User: The target is a cupin from Actinomycetes, possibly a single domain of it.

Target sequence: MSTGSHGDVQLENEHFRVTQWTIEPGGVIPMHRHDFEYVVIPLVTDIMHVRNADGTEIEAALQTGVSYTRPAGSEHEVSNPHSSANIVFVEVEKLA

Starting nanobody, numbered sequentially like the target: EVQLVESGGGLVQAGGSLRLSCVASGITVSLSYLAWYRQPPGNERDWVATILRDITVYADSVKGRFTVSRDNAKNTLYLQMNSLEPEDTATYYCWDRNNDIWGQGTLVTVSS

Predicted starting complex, target first:
């Protein structure tokens, strides 16, 4: 069954891994854990739904070009339940 | 060190108003990804509102009654709560999503 999302690794070196994520309308990036601290760079302005491993939820704002960080160890499911457009963002993971 | 300190909670009658404050240190509120949550007695922590730059998002249960704002000079996040209902009774927390840091909370009790 398709998740309605995909990641496209754009580059990786010893310091960074850069992945562009797309979540189609109704799509989900299933529960996953981030081993590294990372920066999120939205490519659209939208609201995505996040469900954390502890069960708490948030409607998380995205604003095109307005970056934010997340710590290593973040574990969550991310979805696009409300928008009729793709949610697109870039994640830059700090590997070292 | 990132620290968030909530205040402004208290006892209020239904229909009343309160303004909660979240004073931040170790971060700049205007550049931060912040949220308000609440935990009703005996229940799980529920999301209330999110603020990032120019975007605020509210839970359906509070939309139209609660407003998030910032005072950058005081490095403080606010939650203005109007038309309070007994169902709004909870400990309210601010959360820094960038650092995954929570405040200690402030109790709001709304009497009927």

Expert: All structures and binding outcomes here are computed predictions, not measurements.

User: The binder's Y33, in CDR1, rests against target A60, A61 and Y68 and hydrogen-bonds to the A61 backbone. Does the Y33R mutant bind less or more avidly than the starting design?

Expert: Far less avidly, by prediction. No reliable binding arrangement emerges. A flexible, charged arginine is probably a poor substitute for a flat ring on this largely nonpolar patch. The starting design remains the incumbent, the best so far.

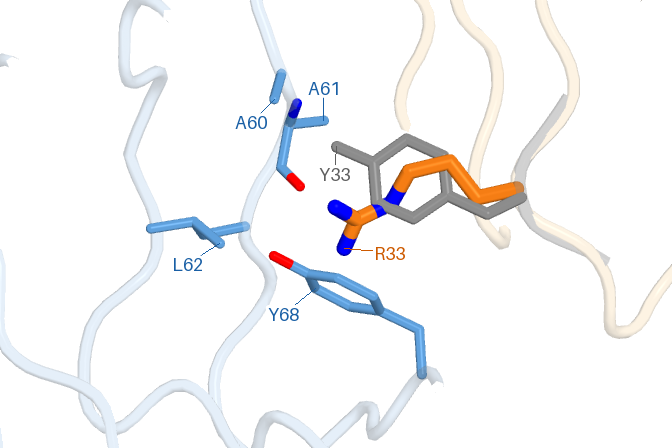
Y33R overlaid on the earlier design's pose near target A60, A61 and Y68, with the old side chain gray, the new one orange and target residues blue. The close-ups each come from a single predicted structure, whose polar contacts are dashed; the text follows the consensus of the predictions, so the two can differ.

User: In the binder's CDR2, T50 touches target I58 and hydrogen-bonds to the backbone of E59. What would you expect T50I to do to binding strength?

Expert: Probably weaken it. Isoleucine lies against target E59, but the hydrogen bond and the I58 contact are gone. The threonine hydroxyl likely secures the edge of this target strand, which a hydrocarbon side chain cannot do.

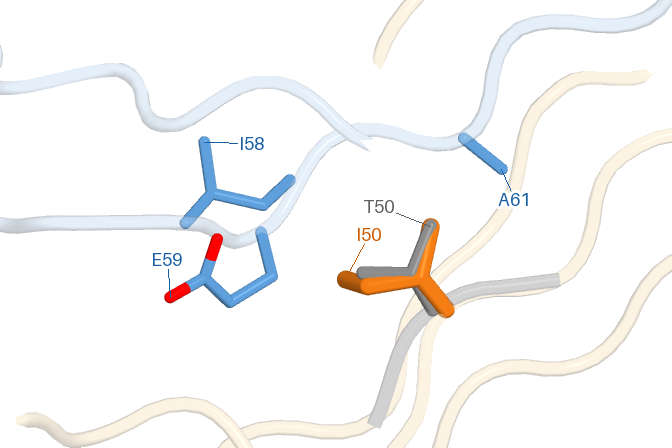
T50I with target I58, E59 and A61.

User: The binder's A35, in CDR1, only grazes target I58. True or false: relative to the incumbent, A35G would favor binding.

Expert: False; predicted binding is about the same, so the incumbent stays. Glycine makes no consistent target contact. Elsewhere, binder D100 gains a salt bridge to target R70, while binder Y37 loses its hydrogen bond to the target's E57 backbone. These and other shifts may roughly cancel.

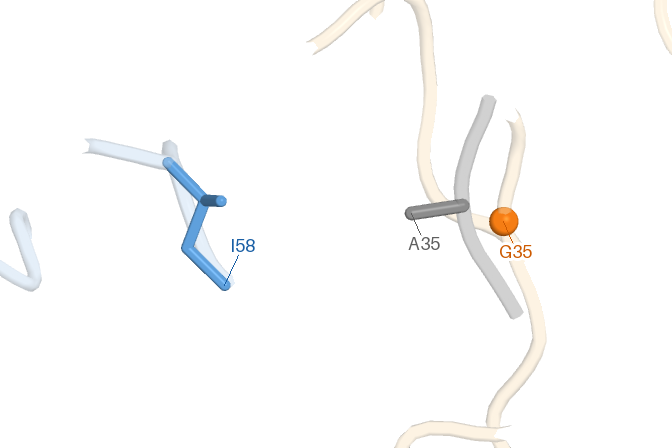
A35G with target I58.

User: Binder I55, in CDR2, contacts target A61 and Q63. Binder R97, in CDR3, touches and hydrogen-bonds to target Y68 and R70, the latter through backbone, despite R70's like charge. With I55P and R97L together, does the mutant hold on as well as before?

Expert: No, it is predicted to hold on far less well, and cannot be placed with confidence. Proline may distort CDR2, and leucine cannot form arginine's side-chain hydrogen bonds, but either mutation could be responsible.

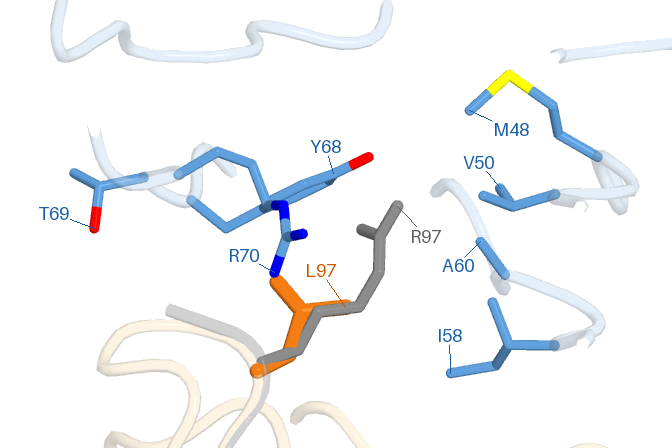
R97L with target Y68, T69 and R70.

User: The binder's D100, in CDR3, sits against target P71. How does D100F change binding?

Expert: It severely erodes predicted binding, leaving no dependable model of the complex. Target R70 is nearby, so exchanging a negative charge for a bulky ring plausibly removes a useful attraction.

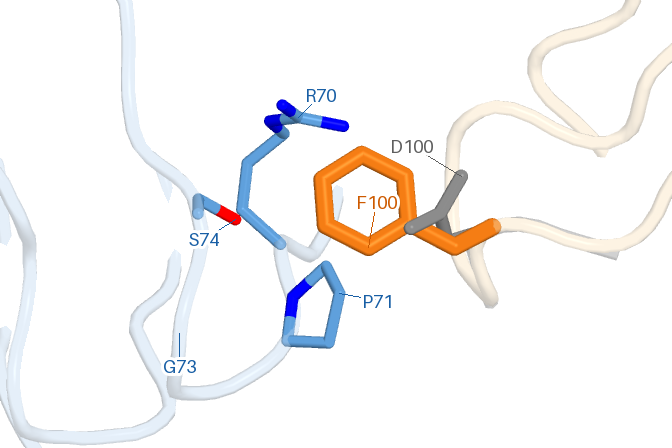
D100F with target R70, P71 and S74.

User: Back at binder Y33, with its ring on target A60, A61 and Y68 and its hydrogen bond to A61, does Y33N bind less or more avidly than the incumbent?

Expert: Far less avidly in the prediction, which finds no convincing fit. Asparagine can form hydrogen bonds, but it is probably too short to reach the same backbone or cover the same surface.

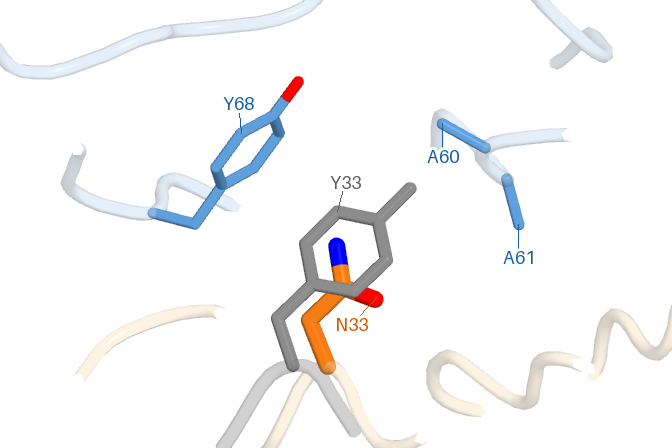
Y33N with target A60, A61 and Y68.

User: Binder L52, in CDR2, nestles against target A61 and V66. What would you expect from L52V?

Expert: Probably much weaker binding, with no trustworthy placement on the target. Valine is also hydrophobic, but it is shorter and branches closer to the backbone, so it may fail to fill the space leucine occupies.

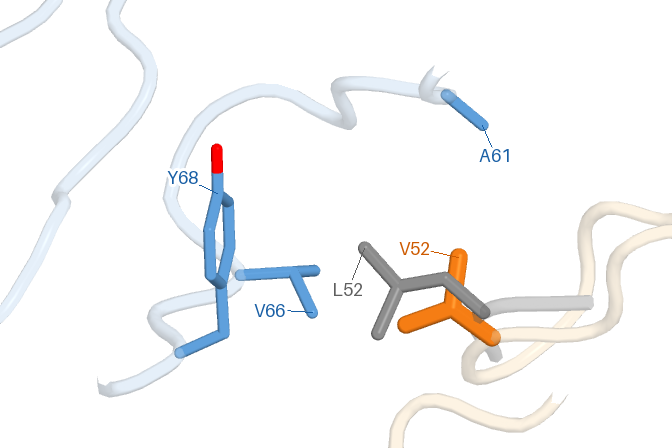
L52V with target A61, V66 and Y68.

User: Its CDR2 neighbor R53 leans on target V66. True or false: R53G would favor binding over the incumbent.

Expert: True, according to the prediction, and this mutant becomes the incumbent. Glycine only brushes target Q63 and V66, but binder L52 now reaches target Y68, and binder D54 gains contact and a backbone hydrogen bond with target Q63. Less bulk and more backbone freedom may let the loop settle closer.

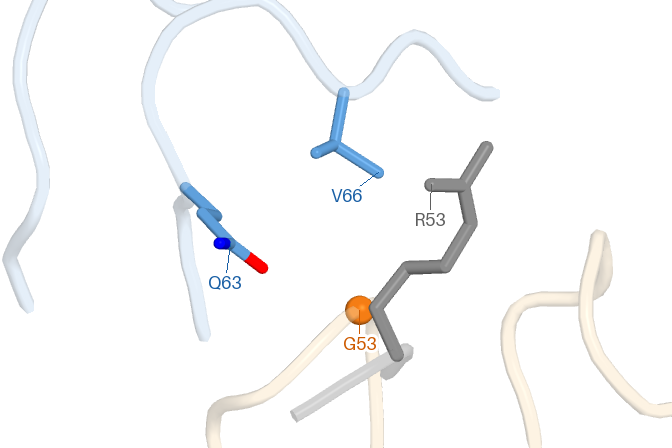
R53G with target Q63 and V66.

User: With G53 in place, binder Y33 touches target A60 and Y68 and keeps its hydrogen bond to the A61 backbone. Does Y33F hold on as well?

Expert: No, its predicted hold is far poorer, and its position on the target is uncertain. Phenylalanine keeps the ring and lacks only the hydroxyl, which suggests that the hydrogen bond is central to this contact.

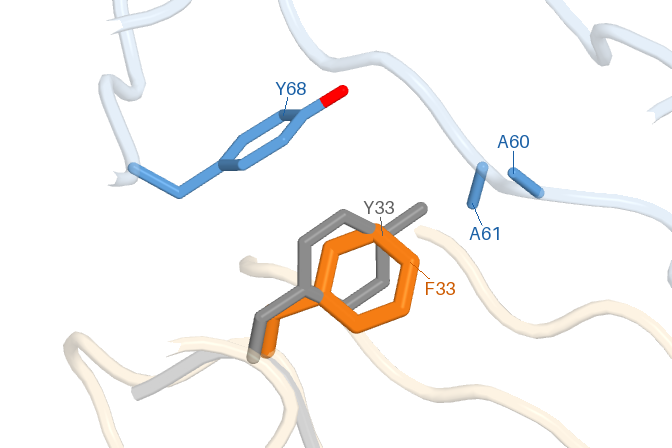
Y33F with target A60, A61 and Y68.

User: Binder T50 touches target I58 and bonds to the E59 backbone, while binder D54 touches target Q63 and hydrogen-bonds to it through both backbone and side chain. How do T50L and D54Q together change binding?

Expert: They sharply erode it in the prediction, and no credible complex forms. Leucine lacks the threonine hydroxyl, as isoleucine did, but the longer glutamine could also disturb the bonds to target Q63. Their shares cannot be separated.

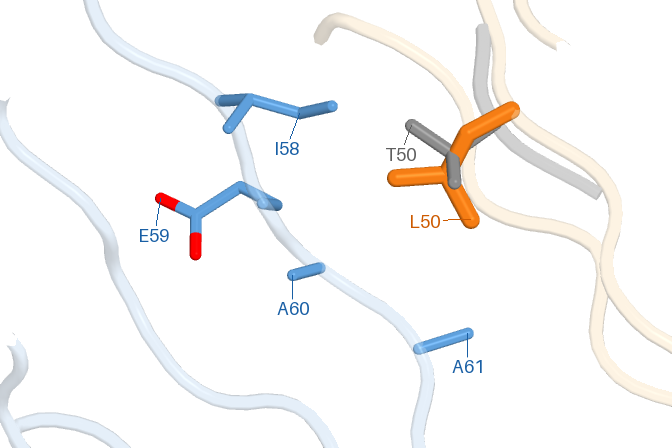
T50L overlaid on the earlier design's pose, with target I58, E59, A60 and A61.

User: Does Y33I, replacing the binder tyrosine that meets target A60 and Y68 and bonds to A61, bind less or more avidly than the incumbent?

Expert: Far less avidly, the prediction says, again without a reliable fit. Isoleucine offers neither ring nor hydroxyl, so hydrophobicity alone appears insufficient here.

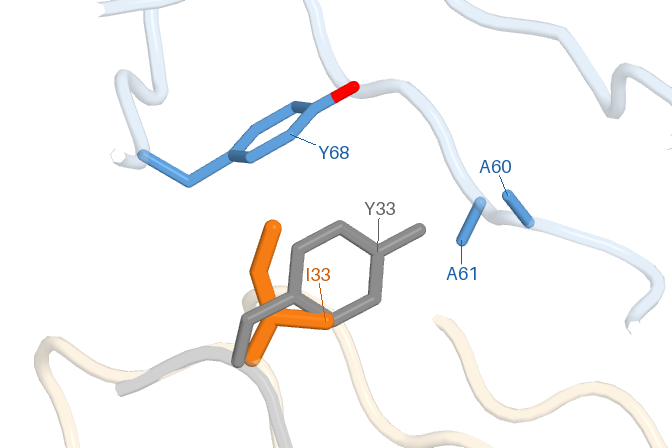
Y33I overlaid on the earlier design's pose, with target A60, A61 and Y68.

User: In the incumbent, binder D100 makes only glancing contact with target P71. What would you expect D100E to do to binding strength?

Expert: Probably strengthen it greatly. Glutamate forms a salt bridge with target R70 and rests against P71. Its extra methylene likely carries the same negative charge within comfortable reach of the arginine. The incumbent now has both R53G and D100E.

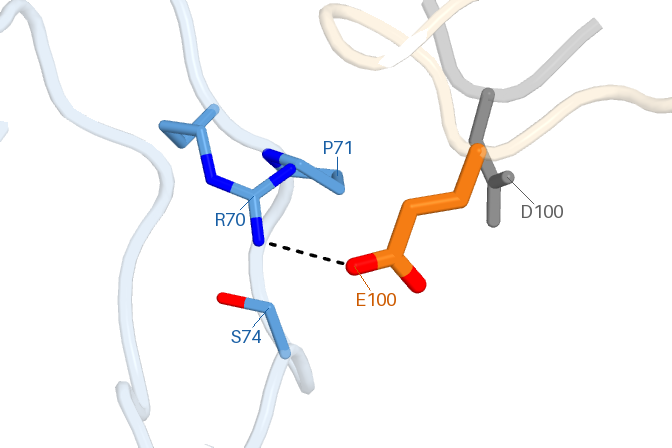
D100E with target R70, P71 and S74.

User: Binder R97 still lies against the like-charged target R70, with a backbone hydrogen bond between them. True or false: R97Y would favor binding.

Expert: False; it is predicted to disfavor binding strongly. Tyrosine keeps the backbone bond and touches target Y68 and R70, and the charge repulsion is gone. However, binder L52 loses target A61, and binder D54 loses its packing and a hydrogen bond with target Q63. The rigid ring may shift the binder at CDR2's expense, though the local contacts do not explain the drop.

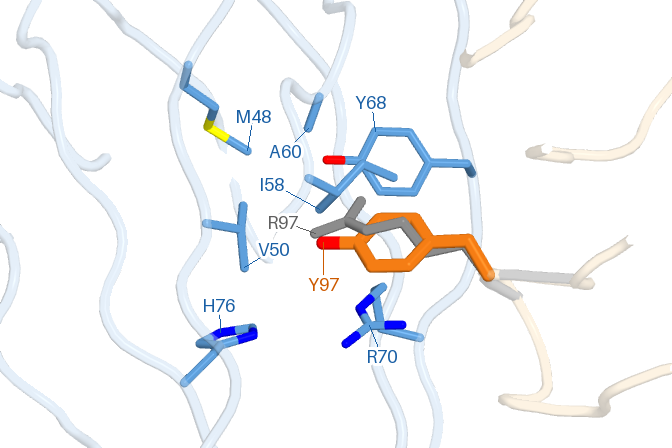
R97Y with target M48, Y68 and R70.

User: The binder's N98, in CDR3, hydrogen-bonds to the backbone of target T69. Does N98P hold on as well as the incumbent?

Expert: No, it is predicted to hold on much less well. Proline only skims target T69, R70 and P71, and the bond is lost, although binder R97 gains one to target Y68. Proline cannot donate a hydrogen bond and restricts the backbone, which probably spoils the loop's fit along this strand.

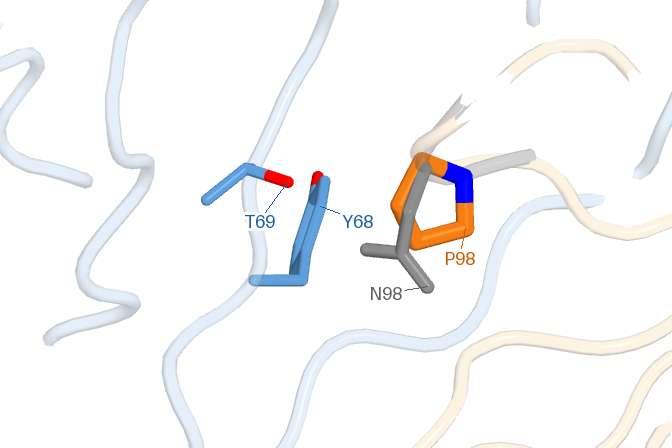
N98P with target Y68 and T69.

User: Binder Y33 covers target A60, A61 and Y68 and bonds to the A61 backbone. Binder E100 pairs with target R70 and touches P71. How do Y33F and E100Y together change binding?

Expert: They erode predicted binding drastically, with no well-defined complex. The pair removes both the hydroxyl at 33 and the charge at 100. Y33F was very damaging alone, so this says little about E100Y itself.

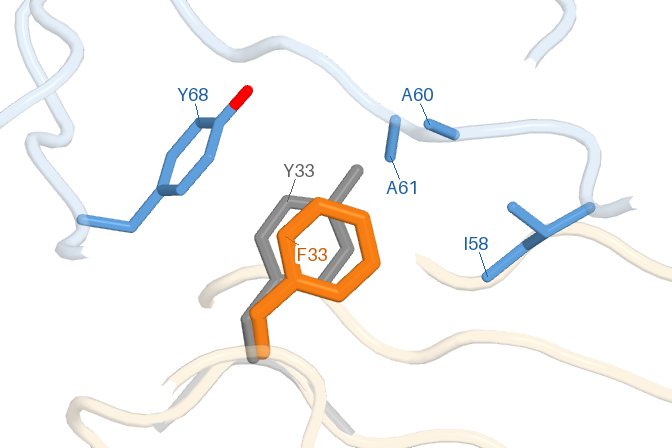
Y33F overlaid on the earlier design's pose, with target A60, A61 and Y68.

User: Binder D54 touches and hydrogen-bonds to target Q63, and binder I55 contacts target T45, A61 and Q63. Does the mutant with D54T and I55M bind less or more avidly than the incumbent?

Expert: More avidly, by prediction, so both mutations join the incumbent. Threonine keeps the backbone and side-chain bonds to Q63, and methionine touches the same residues as isoleucine. Binder V57 loses target A61, and binder W95 loses target I58. The contacts do not account for the gain, and neither mutation can be credited alone.

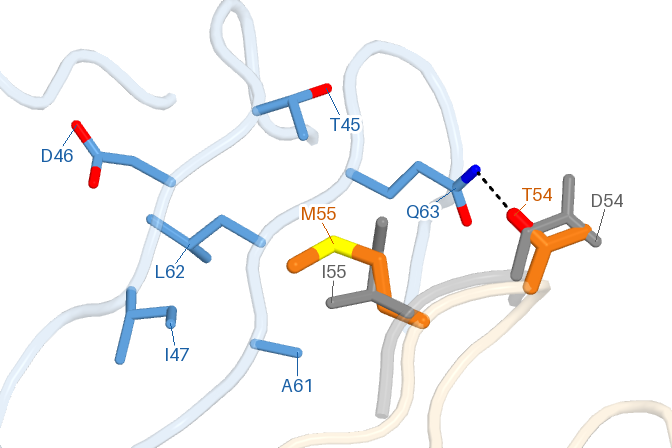
D54T and I55M with target T45, A61 and Q63.

User: In CDR3, binder N98 bonds to the target's T69 backbone, and binder N99 has only a light contact with target P71. What would you expect from N98S with N99R?

Expert: Probably much weaker binding. Serine keeps the bond and also touches T69, while arginine finds no lasting partner. Binder Y37 loses its packing against target E57, and binder E100 loses target S74. Added positive charge near target R70 may be unfavorable, but the smaller serine could also contribute.

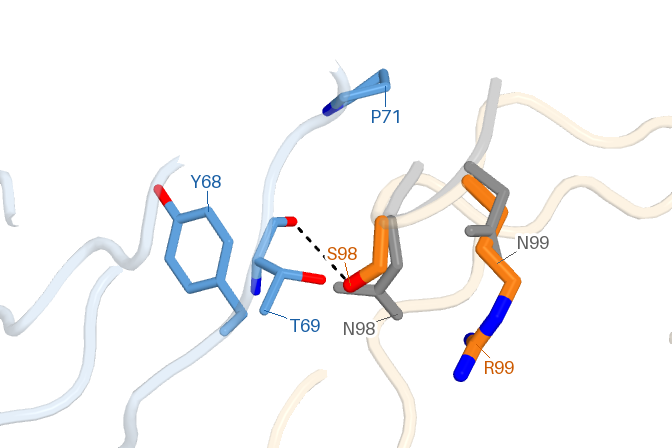
N98S and N99R with target Y68, T69 and P71.

User: Which design is best overall, and what does this target want from a binder?

Expert: The best carries R53G, D54T, I55M and D100E. It is predicted to bind far better than the start, with a confidently modelled interface.

Final sequence: EVQLVESGGGLVQAGGSLRLSCVASGITVSLSYLAWYRQPPGNERDWVATILGTMTVYADSVKGRFTVSRDNAKNTLYLQMNSLEPEDTATYYCWDRNNEIWGQGTLVTVSS

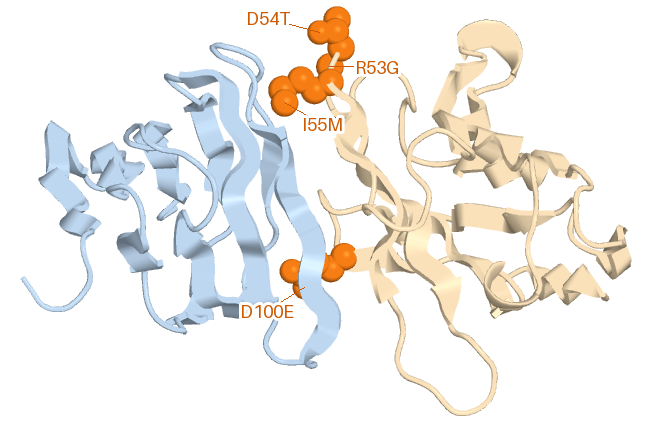
The final complex, with the target pale blue, the binder pale orange and side chains that differ from the start as orange spheres.

The predictions favor a binder that hydrogen-bonds to the exposed backbone of the target's strands and packs closely beside those bonds. That means tyrosine at 33 for target A61, threonine at 50 for E59 and asparagine at 98 for T69. Framework Y37 and W47 also cover target E57 to E59, though neither is varied here.

In CDR2, they favor leucine at 52 against target A61, V66 and Y68, glycine at 53, and threonine with methionine at 54 and 55 around target Q63. In CDR3, they favor keeping arginine at 97 despite its like-charged neighbor, and glutamate at 100 to reach target R70.

They argue against replacing Y33, even with phenylalanine, trading the hydroxyl at 50 for hydrocarbon, shortening L52, placing proline at 98, or putting tyrosine at 97 or phenylalanine at 100.